Substitutions in a minibinder against an RCK C-terminal domain-containing protein from Natronosalvus

Target sequence: MTADLEDEHRYRLAIRATEPDDGRELVRRIQRAPETISARTVETGDDLEGEFVEWVPGTVLVIERDGDLHPFPAGREPIRVGDRIHAIGVPDELAAL

Starting binder sequence: SDKEELLKSLTDLEKLSVEEYVKKIANGESDDDEEVAEIIKMIIILNKARKELKKEIKEEEQQ

Computed backbone of the complex, before any changes:
């Protein structure tokens, strides 16, 4: 699949999510939140060290570990020193990262 | 159901978008790059849409 096809697929799915009554309201709710993506390296003594991915505030999208990038890590994956965590959240959640 | 099918589609698209984000970060592109910024916006939209839809499905199952 080319990048153009993937972009079109994403666009069509977003349009379906905005179906007359329910979809437009869903999109409006999404667009109001101030979420962003941020990344942070886990240091020795970090509050995240040894915690499960599912306990991280926000939503963990990617763990960078040993030169590899792991999208959608398992919720029970333990976080280790040296990991770079990419997560979605509101500013307060991301500041704790 | 139609909502469950949509949930799967949104989840798949979120995963593809995150994989594209990963490719760009791996190639050394920064969050300031316009392409990376657009991918980030799409990931946020898809993540929130997925969470809202899961909430709607769960509420319907409990009624």
């Amino acid at each position: 699949m080319t990048a153009d096809l993937e972009d079109e697929h994403r666009y069509r799915l977003a349009i379906r999510a905005t179906e007359p009554d329910d979809g437009r309201e869903l999109v409006r709710r999404i667009q109001r939140a101030p979420e962003t993506i941020s990344a942070r390296t886990v240091e020795t003594g970090d509050d995240l060290e040894g915690e499960f991915v599912e306990w991280v505030p926000g939503t963990v999208l990617v763990i960078e570990r040993d030169g590899d990038l792991h999208p959608f890590p398992a919720g029970r994956e333990p976080i280790r020193v040296g990991d770079r965590i990419h997560a979605i959240g509101v500013p307060d959640e991301l500041a704790a990262l | 159901s139609d909502k469950e099918e949509l949930l799967k589609s949104l989840t798949d698209l979120e995963k593809l978008s995150v994989e594209e984000y990963v490719k760009k970060i791996a190639n050394g592109e920064s969050d300031d790059d316009e392409e990376v910024a657009e991918i980030i916006k799409m990931i946020i939209i898809l993540n929130k849409a997925r969470k809202e839809l899961k909430k709607e499905i769960k509420e319907e199952e409990q009624q």

The site spans a strand surface of the target, including Ile37, Thr59, Leu61, Val62, His86 and Ile88, helical residues such as Leu26, Arg29 and Ile30, and the loop residues Glu35 and Phe72. The 63-residue binder engages it with two helices. The first presents Lys15, Val18, Tyr21 and Val22, and the second makes contacts from Ile40 to Glu52. All structures and outcomes are computed, and none has been confirmed by experiment. Each design modifies the baseline, the best binder up to that point.

By the model's reckoning, E14D/I40H is a far weaker binder than the starting baseline. Binder Glu14, in the first helix, only grazes target Leu61 and Phe72, whereas Ile40, in the second, rests on target Ile37. The variant cannot be placed reliably. A polar ring may suit that hydrophobic contact poorly, but the shorter, less helix-favoring aspartate could also contribute.

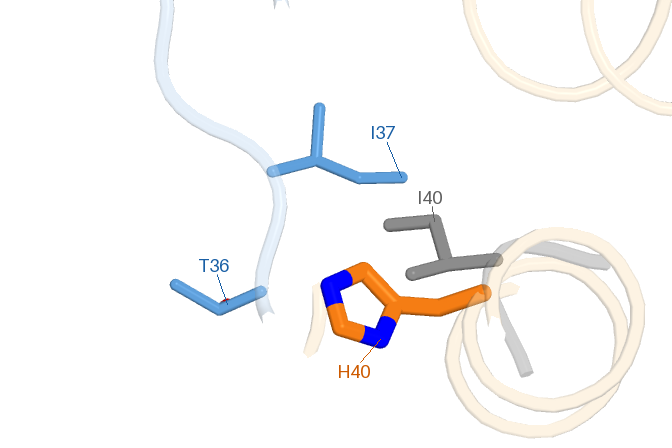
I40H near target Thr36 and Ile37, with the old side chain in gray, the new one in orange and target residues in blue. Here and below, any dashes link polar atoms that lie close in one sampled model; the text goes by what most predictions agree on, which may be fewer bonds.

Benchmarked against the baseline, I45L/L46V ranks about equally for predicted binding and is not retained. In the second helix, Leu45 keeps the contact with target Ile30 and adds target Tyr11, while position 46 engages the target with neither side chain. The binder shifts, bringing its Met42 onto target Tyr11 and taking its Val18 off target Leu61, so gains and losses may cancel.

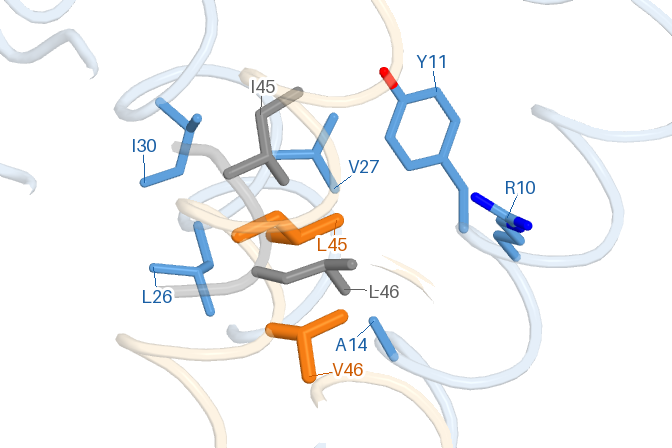
I45L/L46V with nearby target residues, including Tyr11, Leu26 and Ile30.

For K51Y, predicted affinity declines from the baseline. Binder Lys51, in the second helix, donates a hydrogen bond to target Thr59, and the tyrosine variant has no dependable bound structure. A rigid, neutral ring presumably cannot stand in for the flexible, charged amine here.

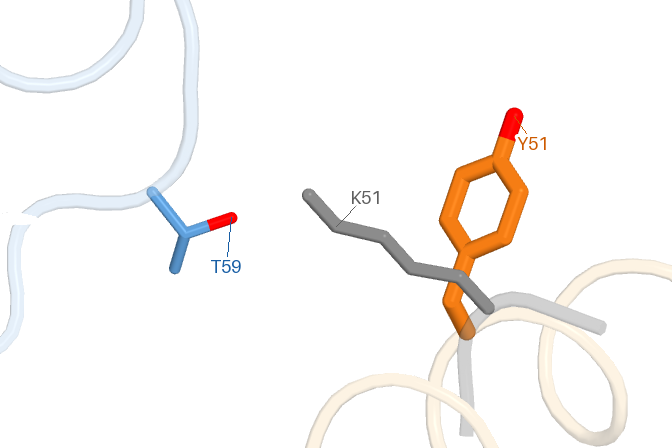
K51Y beside target Thr59.

The model rates V22L/E56P a weaker binder than the baseline. Binder Val22 sits against target Val62 and Leu69, while binder Glu56 has no regular partner on the target. The variant's placement is uncertain. Leucine could crowd the valine's site and proline could disrupt the second helix, and the two effects cannot be separated.

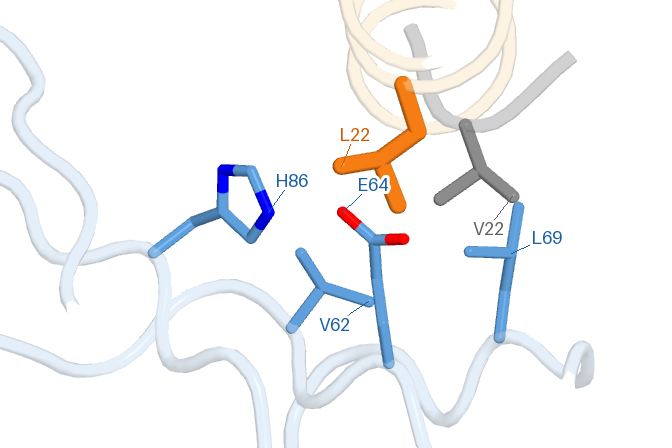
V22L among target Val62, Glu64, Leu69 and His86.

Set against the baseline, S17A/I45V ranks about the same for computed binding and is not adopted. Position 17, in the first helix, makes no lasting contact as serine or alanine. With the binder repositioned, its Val45 touches target Leu26 as well as Ile30. Position 45 thus appears to accept several aliphatic side chains.

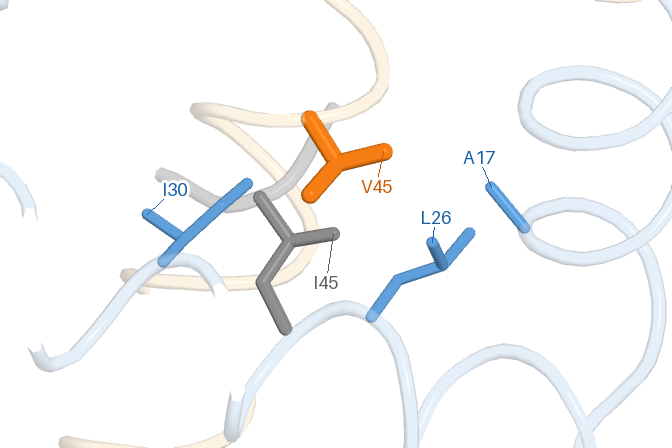
I45V with target Ala17, Leu26 and Ile30.

Predicted affinity for S17N/K48E shows no clear departure from the baseline, which stands. Binder Lys48, in the second helix, lies against target Ile30 and Ala33, hydrogen-bonds to the Ile30 backbone and forms a salt bridge with target Glu35. In a shifted pose, Glu48 instead meets the like-charged Glu35, and binder position 17 remains unengaged. The contacts do not explain why this charge reversal is tolerated.

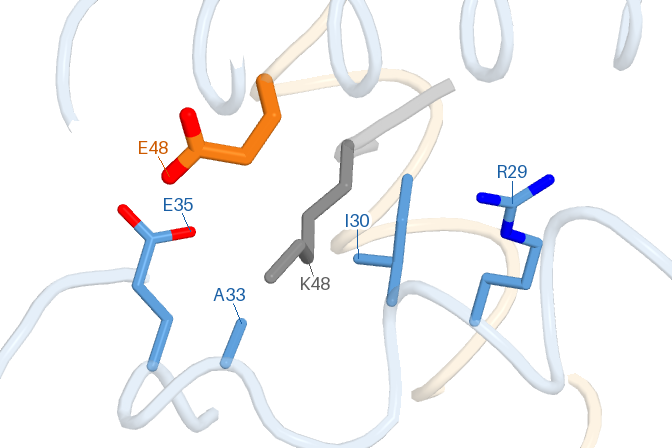
K48E near target Arg29, Ile30, Ala33 and Glu35.

As modelled, V18Y/E19N binds far more weakly than the baseline. In the first helix, Val18 nestles against target Leu61 and Phe72, while its neighbor Glu19 has no consistent contact. No reliable complex emerges for the variant. Tyrosine may be too large for this hydrophobic patch, although asparagine could also destabilize the helix.

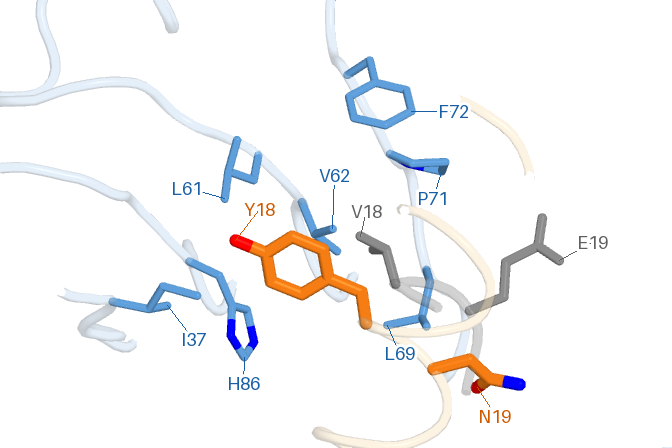
V18Y/E19N with surrounding target residues, including Leu61, Val62 and Phe72.

Compared with the baseline, V22D ranks lower for predicted binding. It puts a carboxylate where binder Val22 meets target Val62 and Leu69, and the model no longer settles on a binding mode. The likely cost is stripping water from a charge at a nonpolar surface. Neither design that replaces this valine matches the baseline, suggesting that shape may matter along with hydrophobicity.

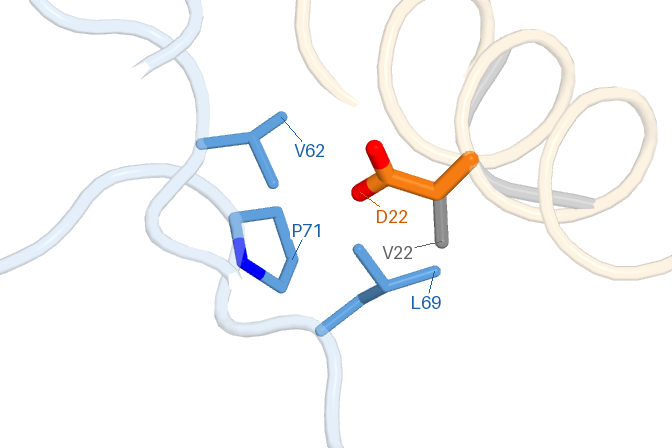
V22D laid onto the earlier design's pose, beside target Val62, Leu69 and Pro71.

For I44A/L46H, predicted affinity improves on the baseline, and both substitutions are carried forward. In the second helix, Ile44 touches target Glu35 and Thr36, whereas Ala44 touches only Glu35. His46, like the leucine, has no stable target contact. Binder Tyr21 gains target Ile37, binder Ile43 exchanges Ile37 for target Ile88, and binder Asn47 forms a hydrogen bond to Glu35. The salt bridge from binder Lys48 and the bond from binder Lys51 to target Thr59 are lost. A smaller residue at 44 may let the helix seat differently, but neither substitution is tested alone.

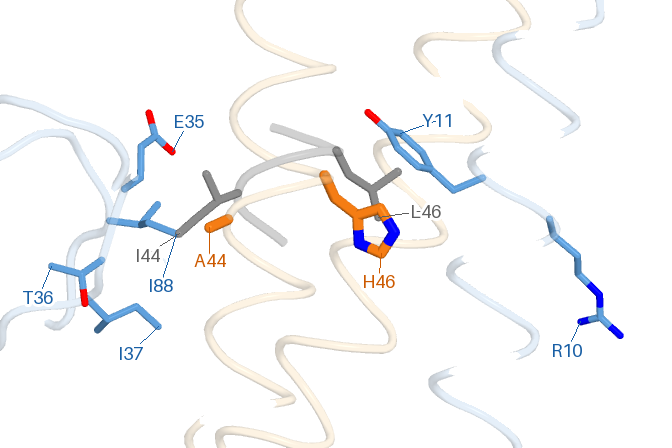
I44A/L46H with target residues including Tyr11, Glu35, Thr36 and Ile88.

By the model's reckoning, L13Y/Y21L is a far weaker binder than the new baseline. In the first helix, Leu13 has no persistent contact, but Tyr21 lies against target Ile37, Val62 and His86 and hydrogen-bonds to the histidine. The variant has no trustworthy pose. Leucine lacks both the ring and the hydroxyl, a plausible cause, though added bulk at 13 cannot be excluded.

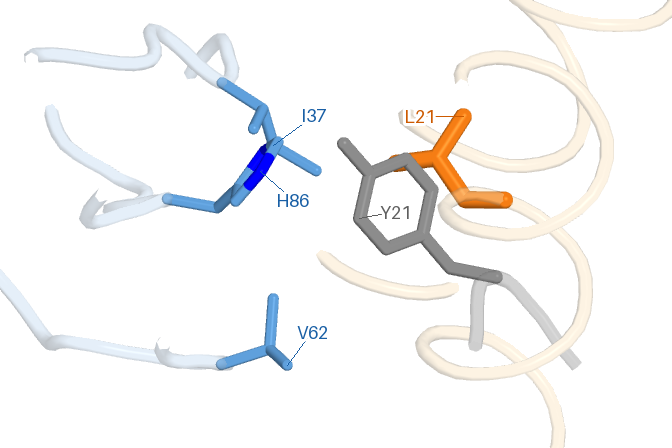
Y21L among target Ile37, Val62 and His86.

Benchmarked against the baseline, E35S/K48R ranks about equally for predicted binding and is not kept. The binder's own position 35, in the second helix, stays out of the interface. Binder Lys48 touches target Ile30 and Glu35, while Arg48 leaves Ile30 and forms a salt bridge with that glutamate. Binder Asn47 and Lys51 lose their hydrogen bond and salt bridge to the same carboxylate, so it may simply be trading partners.

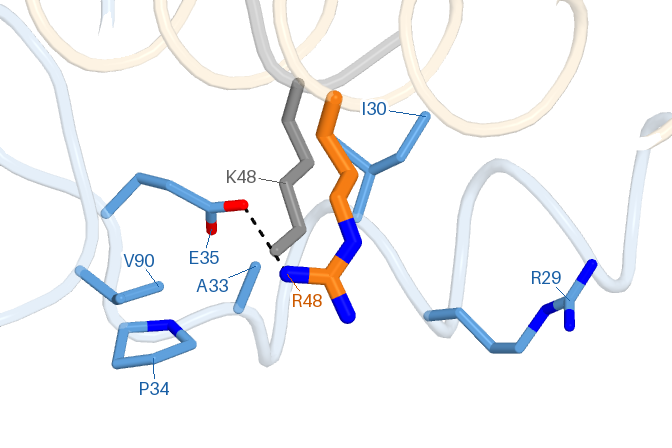
K48R with target residues including Ile30, Ala33 and Glu35.

Computed affinity for M42R is essentially that of the baseline, so methionine stays. Binder Met42 touches target Arg10 in the starting design, but by this stage neither it nor arginine holds a contact from this second-helix position. Binder Glu52 gains packing against target Arg29, without evident benefit.

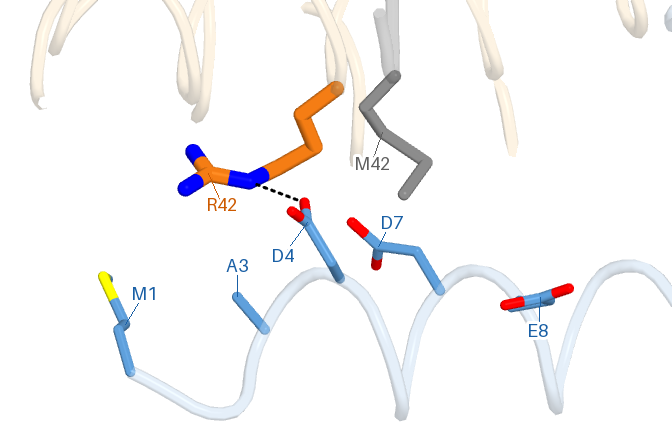
M42R with target residues including Asp4, Asp7 and Glu8.

The model rates I43Y/K48V a far weaker binder than the baseline. Binder Ile43 fits against target Leu61 and Ile88, and binder Lys48 against target Ile30 and Glu35. The variant's bound arrangement is unresolved. Since designs with glutamate or arginine at 48 hold their ground, crowding by Tyr43 is a reasonable suspicion, but the short, branched valine may also be responsible.

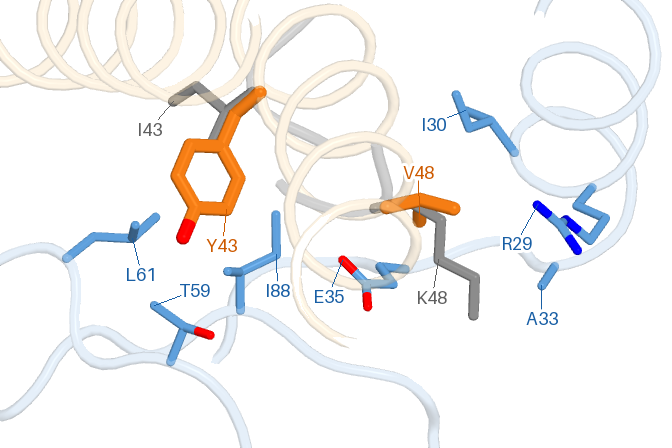
I43Y/K48V laid onto the earlier design's pose, with target residues including Ile30, Glu35, Leu61 and Ile88.

Relative to the baseline, K15R ranks about level for predicted binding and is not adopted. Both side chains reach from the first helix to target Phe72, although the pose moves. Each offers a long chain with a cationic tip, which seems to serve equally well beside the aromatic ring.

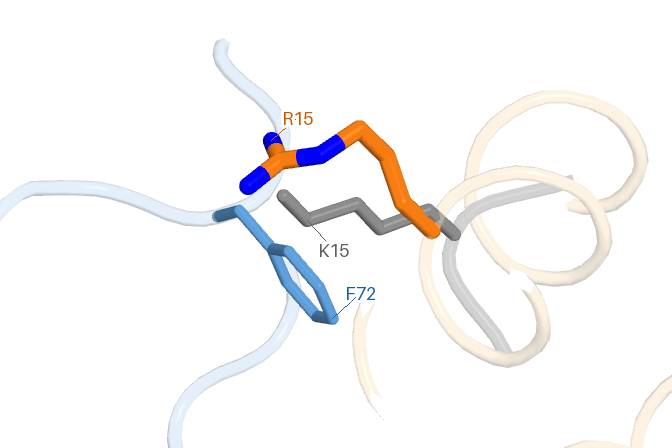
K15R beside target Phe72.

For N47F, predicted affinity shows a large improvement, and this design becomes the baseline. In the second helix, Asn47 hydrogen-bonds to target Glu35 and touches target Ile88. Phe47 gives up that bond and spreads across target Glu35, Thr59 and Ile88. Binder Lys48 regains its salt bridge with Glu35, binder Ile43 moves from target Leu61 and Ile88 to Ile37, and binder Glu14 loses target Phe72. The broad nonpolar ring probably buries enough surface to outweigh the lost hydrogen bond.

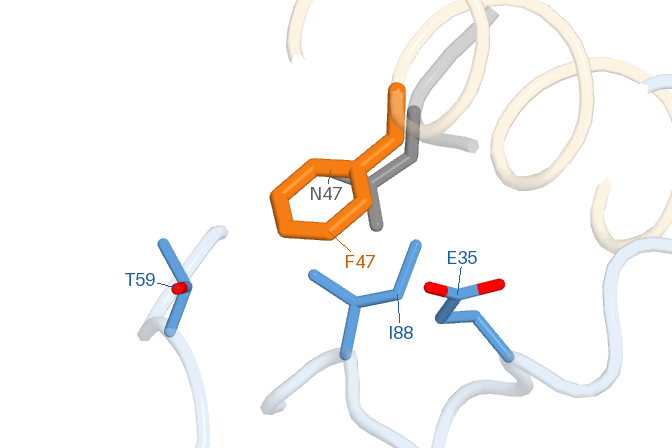
N47F among target Glu35, Thr59 and Ile88.

As modelled, D31M/K48R is a stronger binder than the baseline, and both substitutions are kept. Asp31, in the binder's loop, has no sustained contact, whereas Met31 reaches target Ile37 and Ser38. Arg48 preserves the lysine's packing with target Ile30 and Ala33 and its salt bridge to target Glu35. Binder Leu10 and Ala49 also gain target Tyr11. Methionine plausibly extends the hydrophobic interface, but its effect is not isolated from that of arginine.

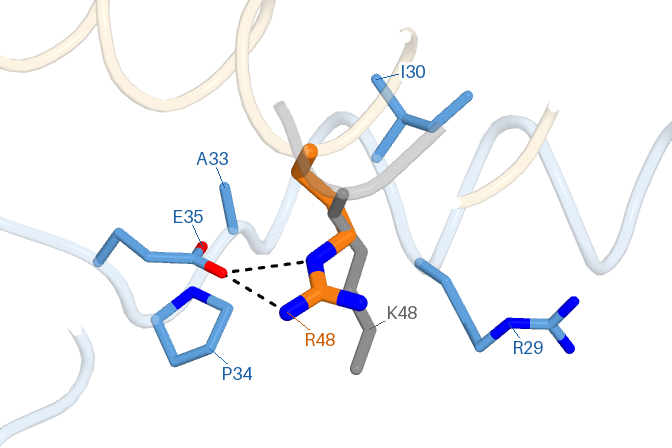
K48R with target Arg29, Ile30, Ala33, Pro34 and Glu35.

The best design overall carries D31M/I44A/L46H/N47F/K48R. It ranks far above the start for predicted binding, and its interface is modelled with confidence.

Final binder sequence: SDKEELLKSLTDLEKLSVEEYVKKIANGESMDDEEVAEIIKMIAIHFRARKELKKEIKEEEQQ

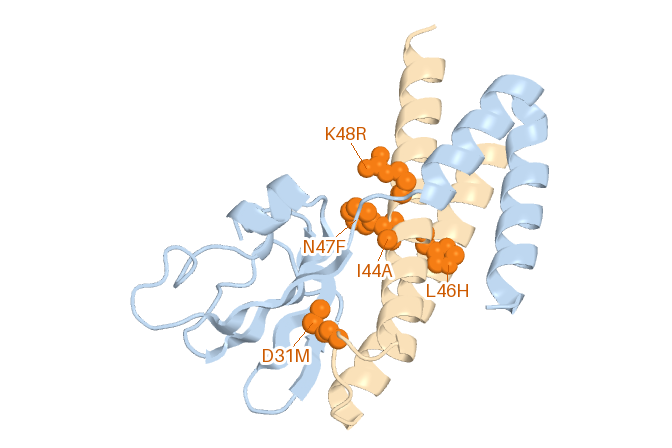
The final complex, with the target in pale blue, the binder in pale orange and side chains that differ from the start as orange spheres.

The predictions favor a binder that covers the target's hydrophobic strand surface with closely sized side chains. On the first helix, this means compact valines at 18 and 22, against target Leu61, Phe72, Val62 and Leu69, and a tyrosine at 21 that both packs and hydrogen-bonds with target His86. On the second, it means isoleucines at 40 and 43 against target Ile37 and, most clearly, phenylalanine at 47 over target Glu35, Thr59 and Ile88. Alanine at 44 and methionine at 31 are favored only as tested, alongside His46 and Arg48 respectively.

Binder positions 15, 42 and 45 appear more permissive, as does the charge at 48. The predictions argue against aspartate at 22 and, in the starting design, tyrosine at 51. With less certainty, because the substitutions come in pairs, they also discourage bulky rings at 18 and 43, histidine at 40, leucine at 21 or 22, and proline within the second helix.